Target sequence: MQDAIAELEERLRQAMLASDVAALDELIADDLVFTLPTGALANKQMDLDAHRSGSEKLTAVKFLERQVQIYDKVAIVTVKTELAGTYEGENLTGTYRYTRVWAQPQGRWQIVAGHVSRVL

Starting binder sequence: GSEEKRRKILEAVRKGDELIKGLGVSEEEMRIVKQFFRLARTDIKDMTKAELKMWIRAKQYEFENSDVLSPEVKELMEKLFEEFLEILSQ

Predicted structure:
């Protein structure tokens, strides 16, 4: 359901902005594979640790051009995202595009894979 | 700036590469670590400082979670990653 995915995406946006580790833990699958702008792979532990420690600190998260495509029990989201904030003290403010894959490994929608690139 | 930081990181990689040659590590461990050293120049090309720090953290998690690397090699790699972060903090 596109409405269900859109609602989860808004929960994700709020959790990212608030560094809400409990919400992120619920939304992200335990076996997440996420490709960073660098091409390096991150996992759930790295993502949660970054928010928990304040290593990643976002002051703005704005979703633009969100598209949702449903394939049975899998949803593909692409979304242009304006971020403001820091990563370990370095400015990461800029425009990005995320691709996120939502699936139901435990019977509820969770992010199982993703990729983010800078929009140049 | 970032180019100088990348150069210093690659010099630290070169030193780490020499250190690993002196250790009695398995062929698979050597292959994994040497591949990391070989690809580092290409992997970090054009990264910003934020991206370099993200890359280092991702590599720390990757190597720490390896089922192949011995504790001794993990410790060597962790010290190397800590040096990278120190370079970026200057």
């Amino acid at each position: 359901m596109q409405d269900a995915i859109a609602e989860l995406e808004e929960r994700l946006r709020q959790a990212m902005l608030a560094s809400d580790v409990a919400a992120l833990d619920e939304l992200i699958a335990d076996d997440l594979v996420f490709t960073l702008p660098t091409g390096a792979l991150a996992n759930k532990q790295m993502d949660l640790d970054a928010h928990r420690s304040g290593s990643e600190k976002l002051t703005a998260v704005k979703f633009l051009e969100r598209q949702v495509q449903i394939y049975d029990k899998v949803a593909i989201v692409t979304v242009k995202t304006e971020l403001a904030g820091t990563y370990e003290g370095e400015n990461l403010t800029g425009t990005y595009r995320y691709t996120r894959v939502w699936a139901q490994p435990q019977g509820r929608w969770q992010i199982v894979a993703g990729h983010v690139s800078r929009v140049l | 700036g970032s180019e100088e930081k990348r150069r210093k990181i690659l010099e630290a990689v070169r030193k780490g590469d020499e250190l690993i040659k002196g250790l009695g590590v398995s062929e698979e461990e050597m292959r994994i670590v040497k591949q990391f050293f070989r690809l580092a120049r290409t992997d970090i090309k054009d990264m910003t400082k934020a991206e370099l720090k993200m890359w280092i953290r991702a590599k720390q998690y990757e190597f720490e979670n390896s089922d192949v690397l011995s504790p001794e090699v993990k410790e060597l790699m962790e010290k190397l990653f800590e040096e990278f972060l120190e370079i970026l903090s200057q």

The target is a bacterial protein of the nuclear transport factor 2 family, and the binder is a 90-residue minibinder. The site includes Gln45, Met46 and Asp49 in helical structure, Ala40, Tyr87 and Arg118 on strands, and Thr38, Glu88, Glu90 and Leu92 in loops. The binder meets it with helix 3 and Met47 in the preceding loop. All structures and binding outcomes here are computed, not measured.

Each design is compared with the parent, the best binder up to that point.

## Design 1: N65A

The binder's Asn65, in helix 3, only grazes the target's Asn43 and Gln45. Set against the parent, N65A is predicted to bind better, and it becomes the new parent.

Ala65 makes no steady target contact. Alanine favors a helix more than asparagine does, so the gain may come from steadying the binding helix.

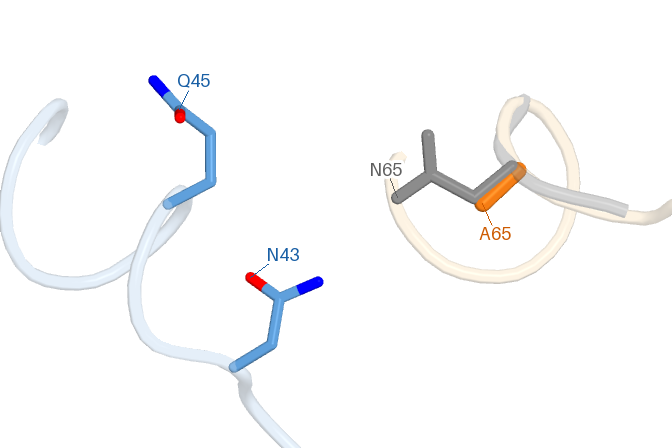
N65A beside the target's Asn43 and Gln45, with the old side chain in gray, the new one in orange and target residues in blue. Here and below, any dashes link polar atoms that lie close in one sampled model; a bond that most other predictions lack is treated as absent in the text.

## Design 2: R31A

Arg31, in the binder's helix 2, has no steady contact with the target. With R31A, the complex is expected to form less readily, so the parent stays.

Ala31 is also out of contact, and the interface does not explain the loss. The arginine may support the binder's own fold.

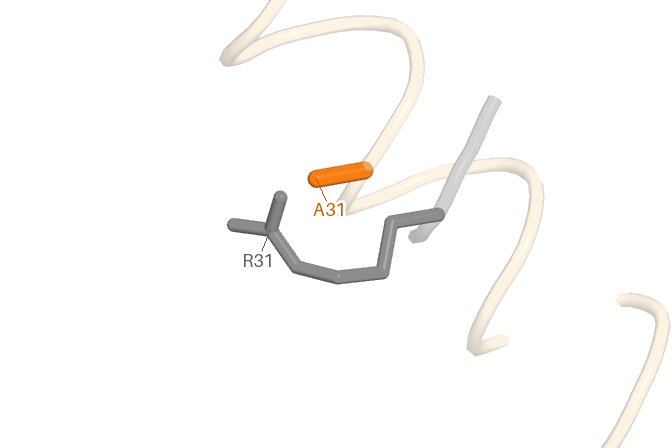
R31A, with no target residue close enough to be drawn.

## Design 3: S2V and K49I

The binder's Ser2, in helix 1, is off the interface, while its Lys49, in helix 3, lies against the target's Glu90. The variant's modelled hold on the target is looser than the parent's, and neither substitution is kept.

Ile49 still touches Glu90, and Val2 makes no contact. Both branch at the beta carbon, which helices tolerate less well, and isoleucine also removes a positive charge beside an acid. Either substitution could be responsible.

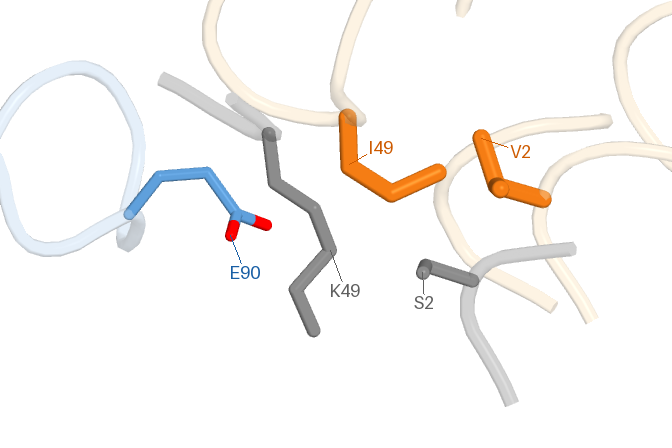
K49I and S2V, with the target's Glu90.

## Design 4: T48D and M54V

The binder's Thr48, in the loop before helix 3, brushes the target's Arg118, and its Met54 rests on the target's Tyr87. This variant is a weaker predicted binder than the parent and is dropped.

Asp48 makes no steady contact, despite a charge that could complement Arg118. Val54 still reaches Tyr87, but the binder's Lys53 and Arg57 lose that ring, and its Glu51 loses a salt bridge to Arg118. Losses beyond the substituted positions suggest that the helix sits differently, though the cause could lie at either position.

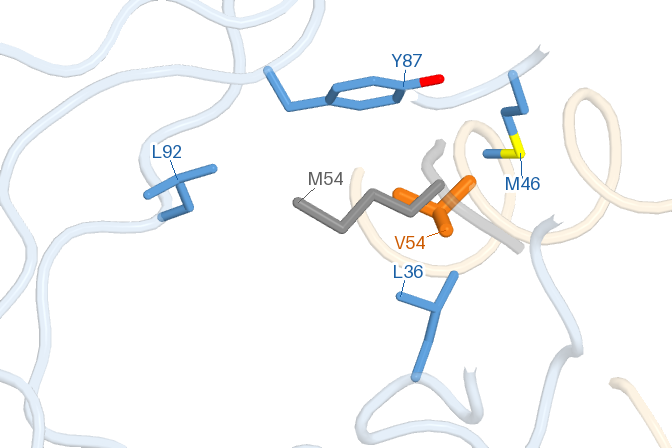
M54V among the target's Leu36, Met46, Tyr87 and Leu92.

## Design 5: A50L and E51D

In helix 3 of the parent, Ala50 touches the target's Glu90 and Leu92, while Glu51 lies against Thr38 and Arg118 and forms a salt bridge with the latter. Computed binding is superior to the parent's, and both substitutions carry forward.

Leu50 keeps alanine's contacts and also reaches Tyr87, plausibly covering more of the nonpolar surface offered by that ring and Leu92. The shorter Asp51 packs less against Arg118 but retains the salt bridge and the Thr38 contact. Their separate contributions are unknown.

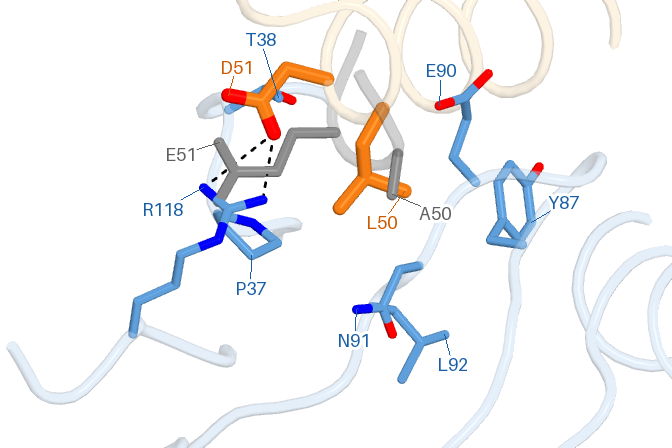
A50L and E51D, with target residues including Thr38, Tyr87, Glu90, Leu92 and Arg118.

## Design 6: L50F and A65R

The binder's Leu50 sits against the target's Tyr87, Glu90 and Leu92, and its Ala65 lies at the fringe of the target's Asn43. After these substitutions, the complex is predicted to form less readily. The parent is retained.

Phe50 meets the same residues as leucine, and Arg65 only skims Asn43, so the added bulk finds no new partner. The rigid ring may fit less well, or arginine may be a burden at the rim, but the contacts do not settle it.

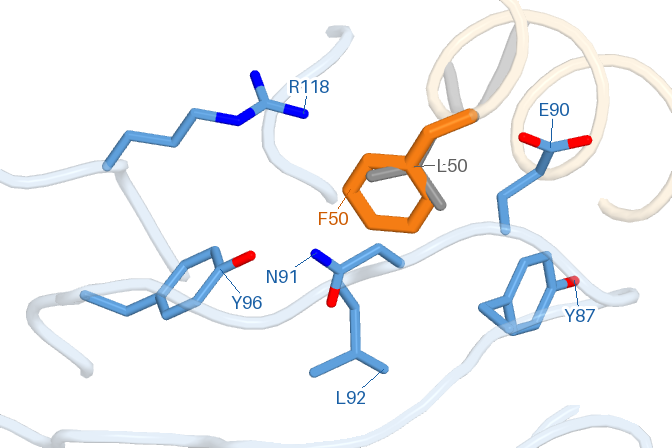
L50F, with target residues including Tyr87, Glu90 and Leu92.

## Design 7: K8R

Lys8, in the binder's helix 1, makes no steady target contact. The predicted hold of K8R is neither firmer nor looser than the parent's, and lysine stays.

Arg8 preserves the charge and also remains off the interface, which probably explains the similar result.

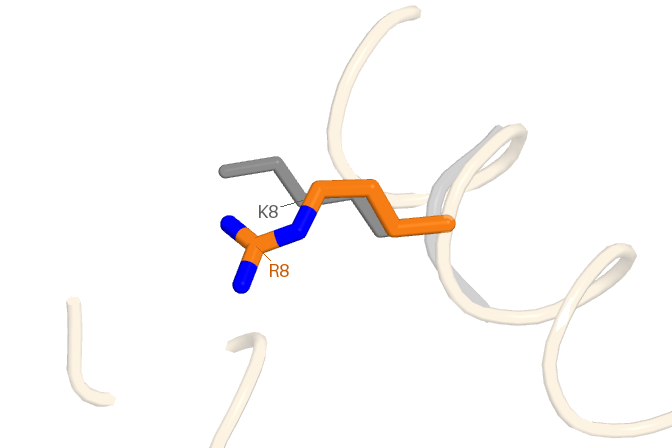
K8R, with no target residue within drawing range.

## Design 8: R57Y and Y61R

In the binder's helix 3, Arg57 touches the target's Met46 and forms a salt bridge with Glu88. Tyr61 lies against the target's Gln45, Met46 and Asp49, hydrogen bonding to the last. The variant is a far weaker binder in the prediction and is discarded.

It has no reliable placement on the target, so new contacts cannot be assigned. Tyrosine at 57 cannot supply a positive charge for Glu88, and arginine at 61, though it could in principle pair with Asp49, lacks the aromatic ring. Either loss, or both, may undo the interface.

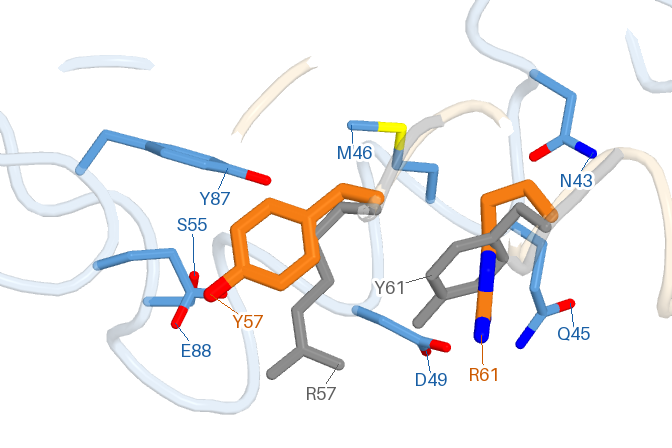
R57Y and Y61R laid onto the parent's pose, with target residues including Gln45, Met46, Asp49, Tyr87 and Glu88.

## Design 9: W55V

The binder's Trp55, in helix 3, makes only glancing contact with the target's Ala40. W55V is about indistinguishable from the parent in modelled binding and is not adopted.

Val55 touches the target's Thr38 instead. Since a much smaller side chain serves about as well, the large indole probably adds little to the interface.

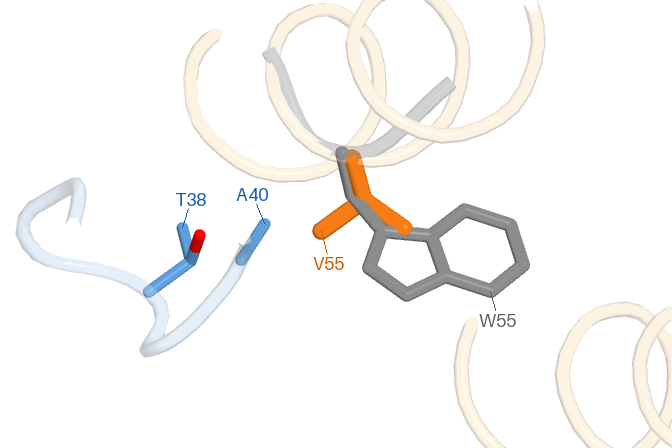
W55V near the target's Thr38 and Ala40.

## Design 10: L50N and R57G

In the parent, Leu50 contacts the target's Tyr87, Glu90 and Leu92, and Arg57 spans Met46 and Glu88, pairing with the acid. With these substitutions, the complex is expected to form far less readily, and the parent stands.

No dependable binding arrangement emerges. Asparagine would put a polar amide against a largely nonpolar patch, while glycine removes the salt bridge and tends to loosen a helix. Both designs that replace Arg57 fare very poorly, which suggests it matters, though each carries a second substitution.

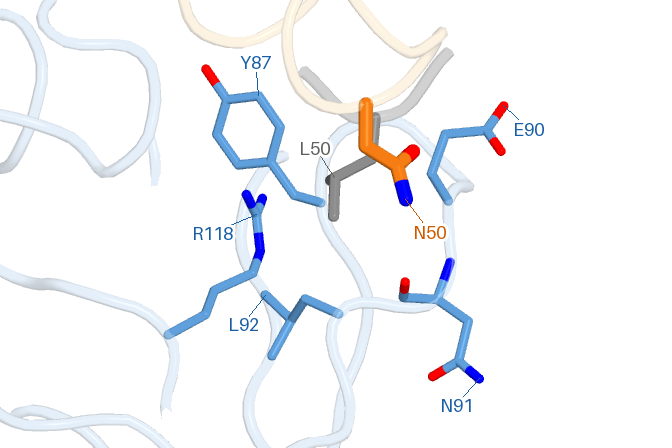
L50N laid onto the parent's pose, with target residues including Tyr87, Glu90 and Leu92.

## Design 11: K53R

The binder's Lys53, in helix 3, lies along the target's Tyr87, Glu88 and Glu90, with a hydrogen bond to the Glu88 backbone and a salt bridge to Glu90. The computed grip of K53R about matches the parent's, so Lys53 remains.

Arg53 packs less against Glu90 but keeps both polar interactions and adds a salt bridge to Glu88. The extra pairing brings no evident gain, perhaps because the binder's Arg57 already serves that acid. Either long, positive side chain appears to suit this loop.

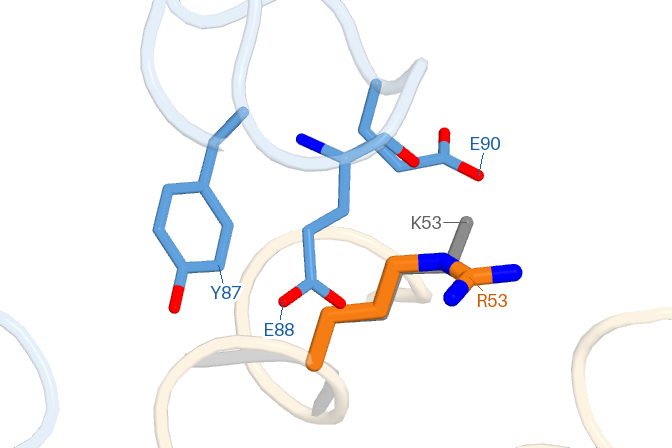
K53R with the target's Tyr87, Glu88 and Glu90.

## Design 12: D51Q and A65L

The binder's Asp51 touches the target's Thr38 and forms a salt bridge with Arg118, while its Ala65 just reaches the target's Asn43. The variant is predicted to be a weaker binder than the parent, and it is set aside.

Gln51 keeps the Thr38 contact but, being neutral, loses the salt bridge. Leu65 gains nothing beyond the same faint contact with Asn43. The lost charge pair is the likeliest explanation, although a cost from leucine cannot be excluded.

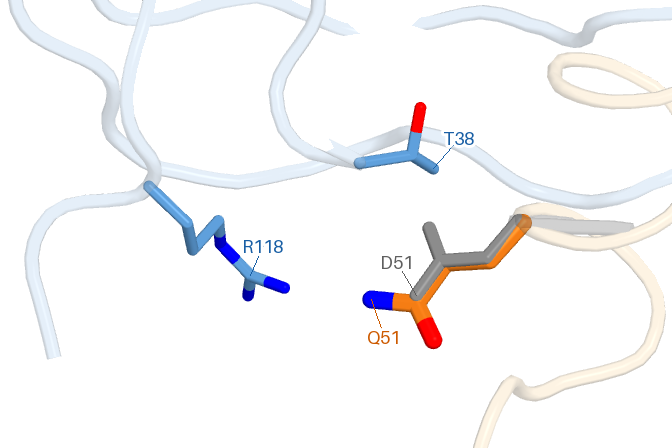
D51Q with the target's Thr38 and Arg118.

## Design 13: M54L and Y61L

The binder's Met54 leans on the target's Tyr87, and its Tyr61 covers Gln45 and Met46 while touching and hydrogen bonding to Asp49. Predicted binding is far inferior to the parent's, and neither substitution is kept.

Leu54 still meets Tyr87. Leu61 retains Gln45 and Met46 but loses Asp49 altogether, having neither tyrosine's reach nor its hydroxyl. Together with Design 8, this points to Tyr61 as an anchor, though branching at position 54 may also contribute.

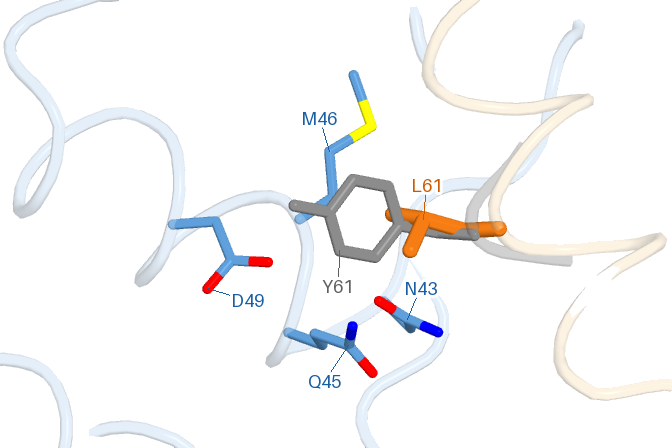
Y61L with the target's Asn43, Gln45, Met46 and Asp49.

## Design 14: K49L and E64A

In the current parent, Lys49 lies against the target's Glu90 and forms a salt bridge with it. Glu64, further along helix 3, has no steady target contact. With both substitutions, the complex is predicted to form more readily, and this variant becomes the parent.

Leu49 keeps the Glu90 contact without the salt bridge, and Ala64 stays off the interface. The binder's Lys53 still pairs with Glu90, so the lost bridge may be redundant. Leucine suits a helix better than the isoleucine of Design 3, and E64A removes a negative charge from a binder facing an acidic site. Either could help, but neither is tested alone.

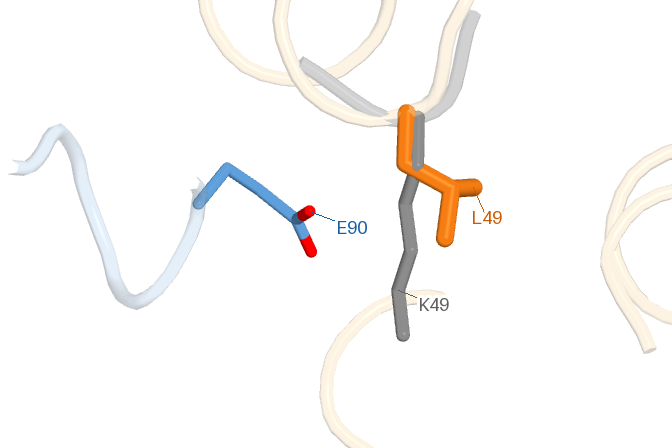
K49L beside the target's Glu90.

## Design 15: E62Q and S89H

Neither Glu62 in the binder's helix 3 nor Ser89 in its helix 4 makes steady target contact. The variant's expected hold is about as firm as the parent's, and the parent is unchanged.

Gln62 remains out of contact, while His89 reaches the target's Glu88 and hydrogen bonds to it. As with K53R, another polar link to this acid comes with no clear benefit, possibly because it merely replaces bonds to water.

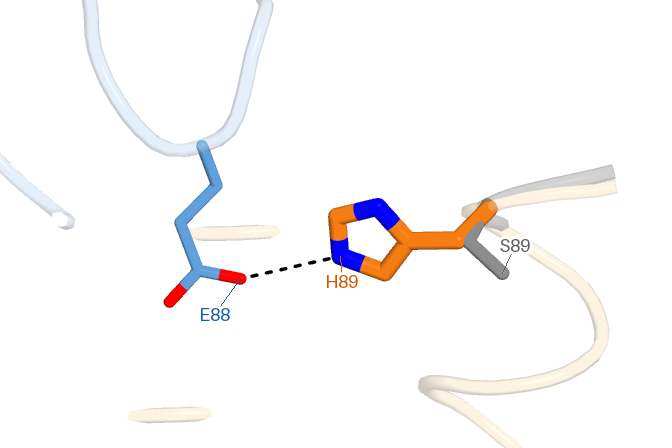
S89H with the target's Glu88.

## Design 16: G16A

Gly16, in the binder's helix 1, is off the interface. G16A is modelled as about as effective a binder as the parent and is not carried forward.

Ala16 makes no steady target contact either. Alanine usually stabilizes a helix relative to glycine, but any such effect does not show in predicted binding.

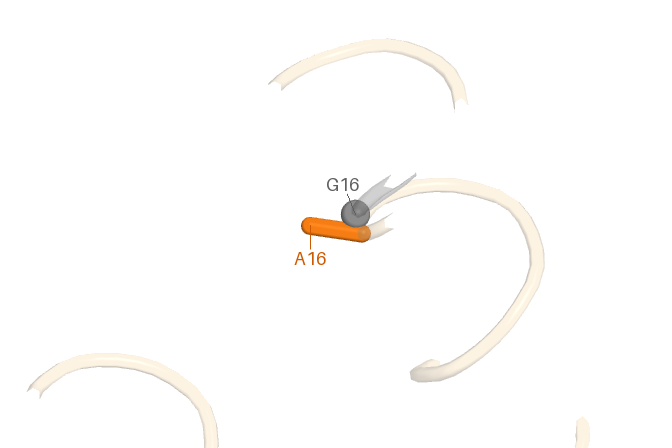
G16A, with no target residue near enough to be drawn.

## The final design

The best binder is Design 14, which carries K49L, A50L, E51D, E64A and N65A. It is predicted to bind far better than the starting design, and its interface is modelled with confidence.

Final binder sequence: GSEEKRRKILEAVRKGDELIKGLGVSEEEMRIVKQFFRLARTDIKDMTLLDLKMWIRAKQYEFAASDVLSPEVKELMEKLFEEFLEILSQ

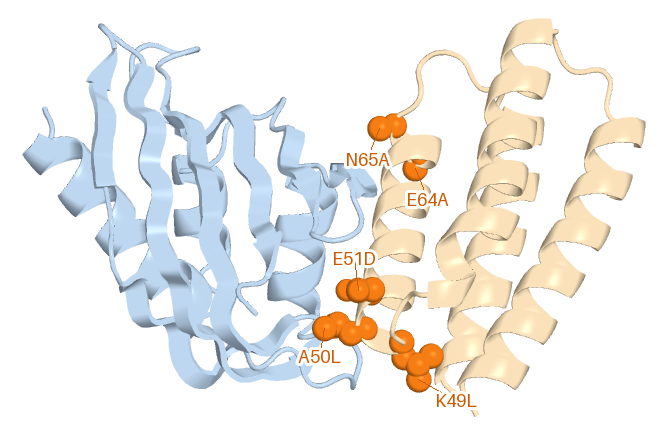
The final complex, with the target in pale blue, the binder in pale orange and side chains that differ from the start as orange spheres.

## What this target wants

The predictions favor a helix that sets nonpolar side chains against the target's Tyr87, Leu92 and Met46, with complementary polar groups around them. On the binder, that means leucine at 50 against Tyr87 and Leu92, methionine at 54 on Tyr87, and tyrosine at 61 lying over Met46 and hydrogen bonding to Asp49. Met47 and Ala58 also touch the target but are untested.

The favored charges on the binder are an acid at 51 for the target's Arg118, lysine or arginine at 53 for Glu90 and the Glu88 backbone, and arginine at 57 for Glu88. Position 49 can give up its charge for leucine, 55 tolerates valine, and alanine suits 64 and 65.

Above all, the predictions argue against replacing the binder's Arg57 or Tyr61. They also disfavor a neutral residue at 51, asparagine or phenylalanine at 50, branched replacements at 54, isoleucine at 49 and large side chains at 65. All of these warnings rest on paired substitutions, so individual blame is uncertain. Extra polar links to the target's Glu88 bring no evident predicted gain, and residues off the interface are not automatically free to change: the predictions favor keeping the binder's Arg31.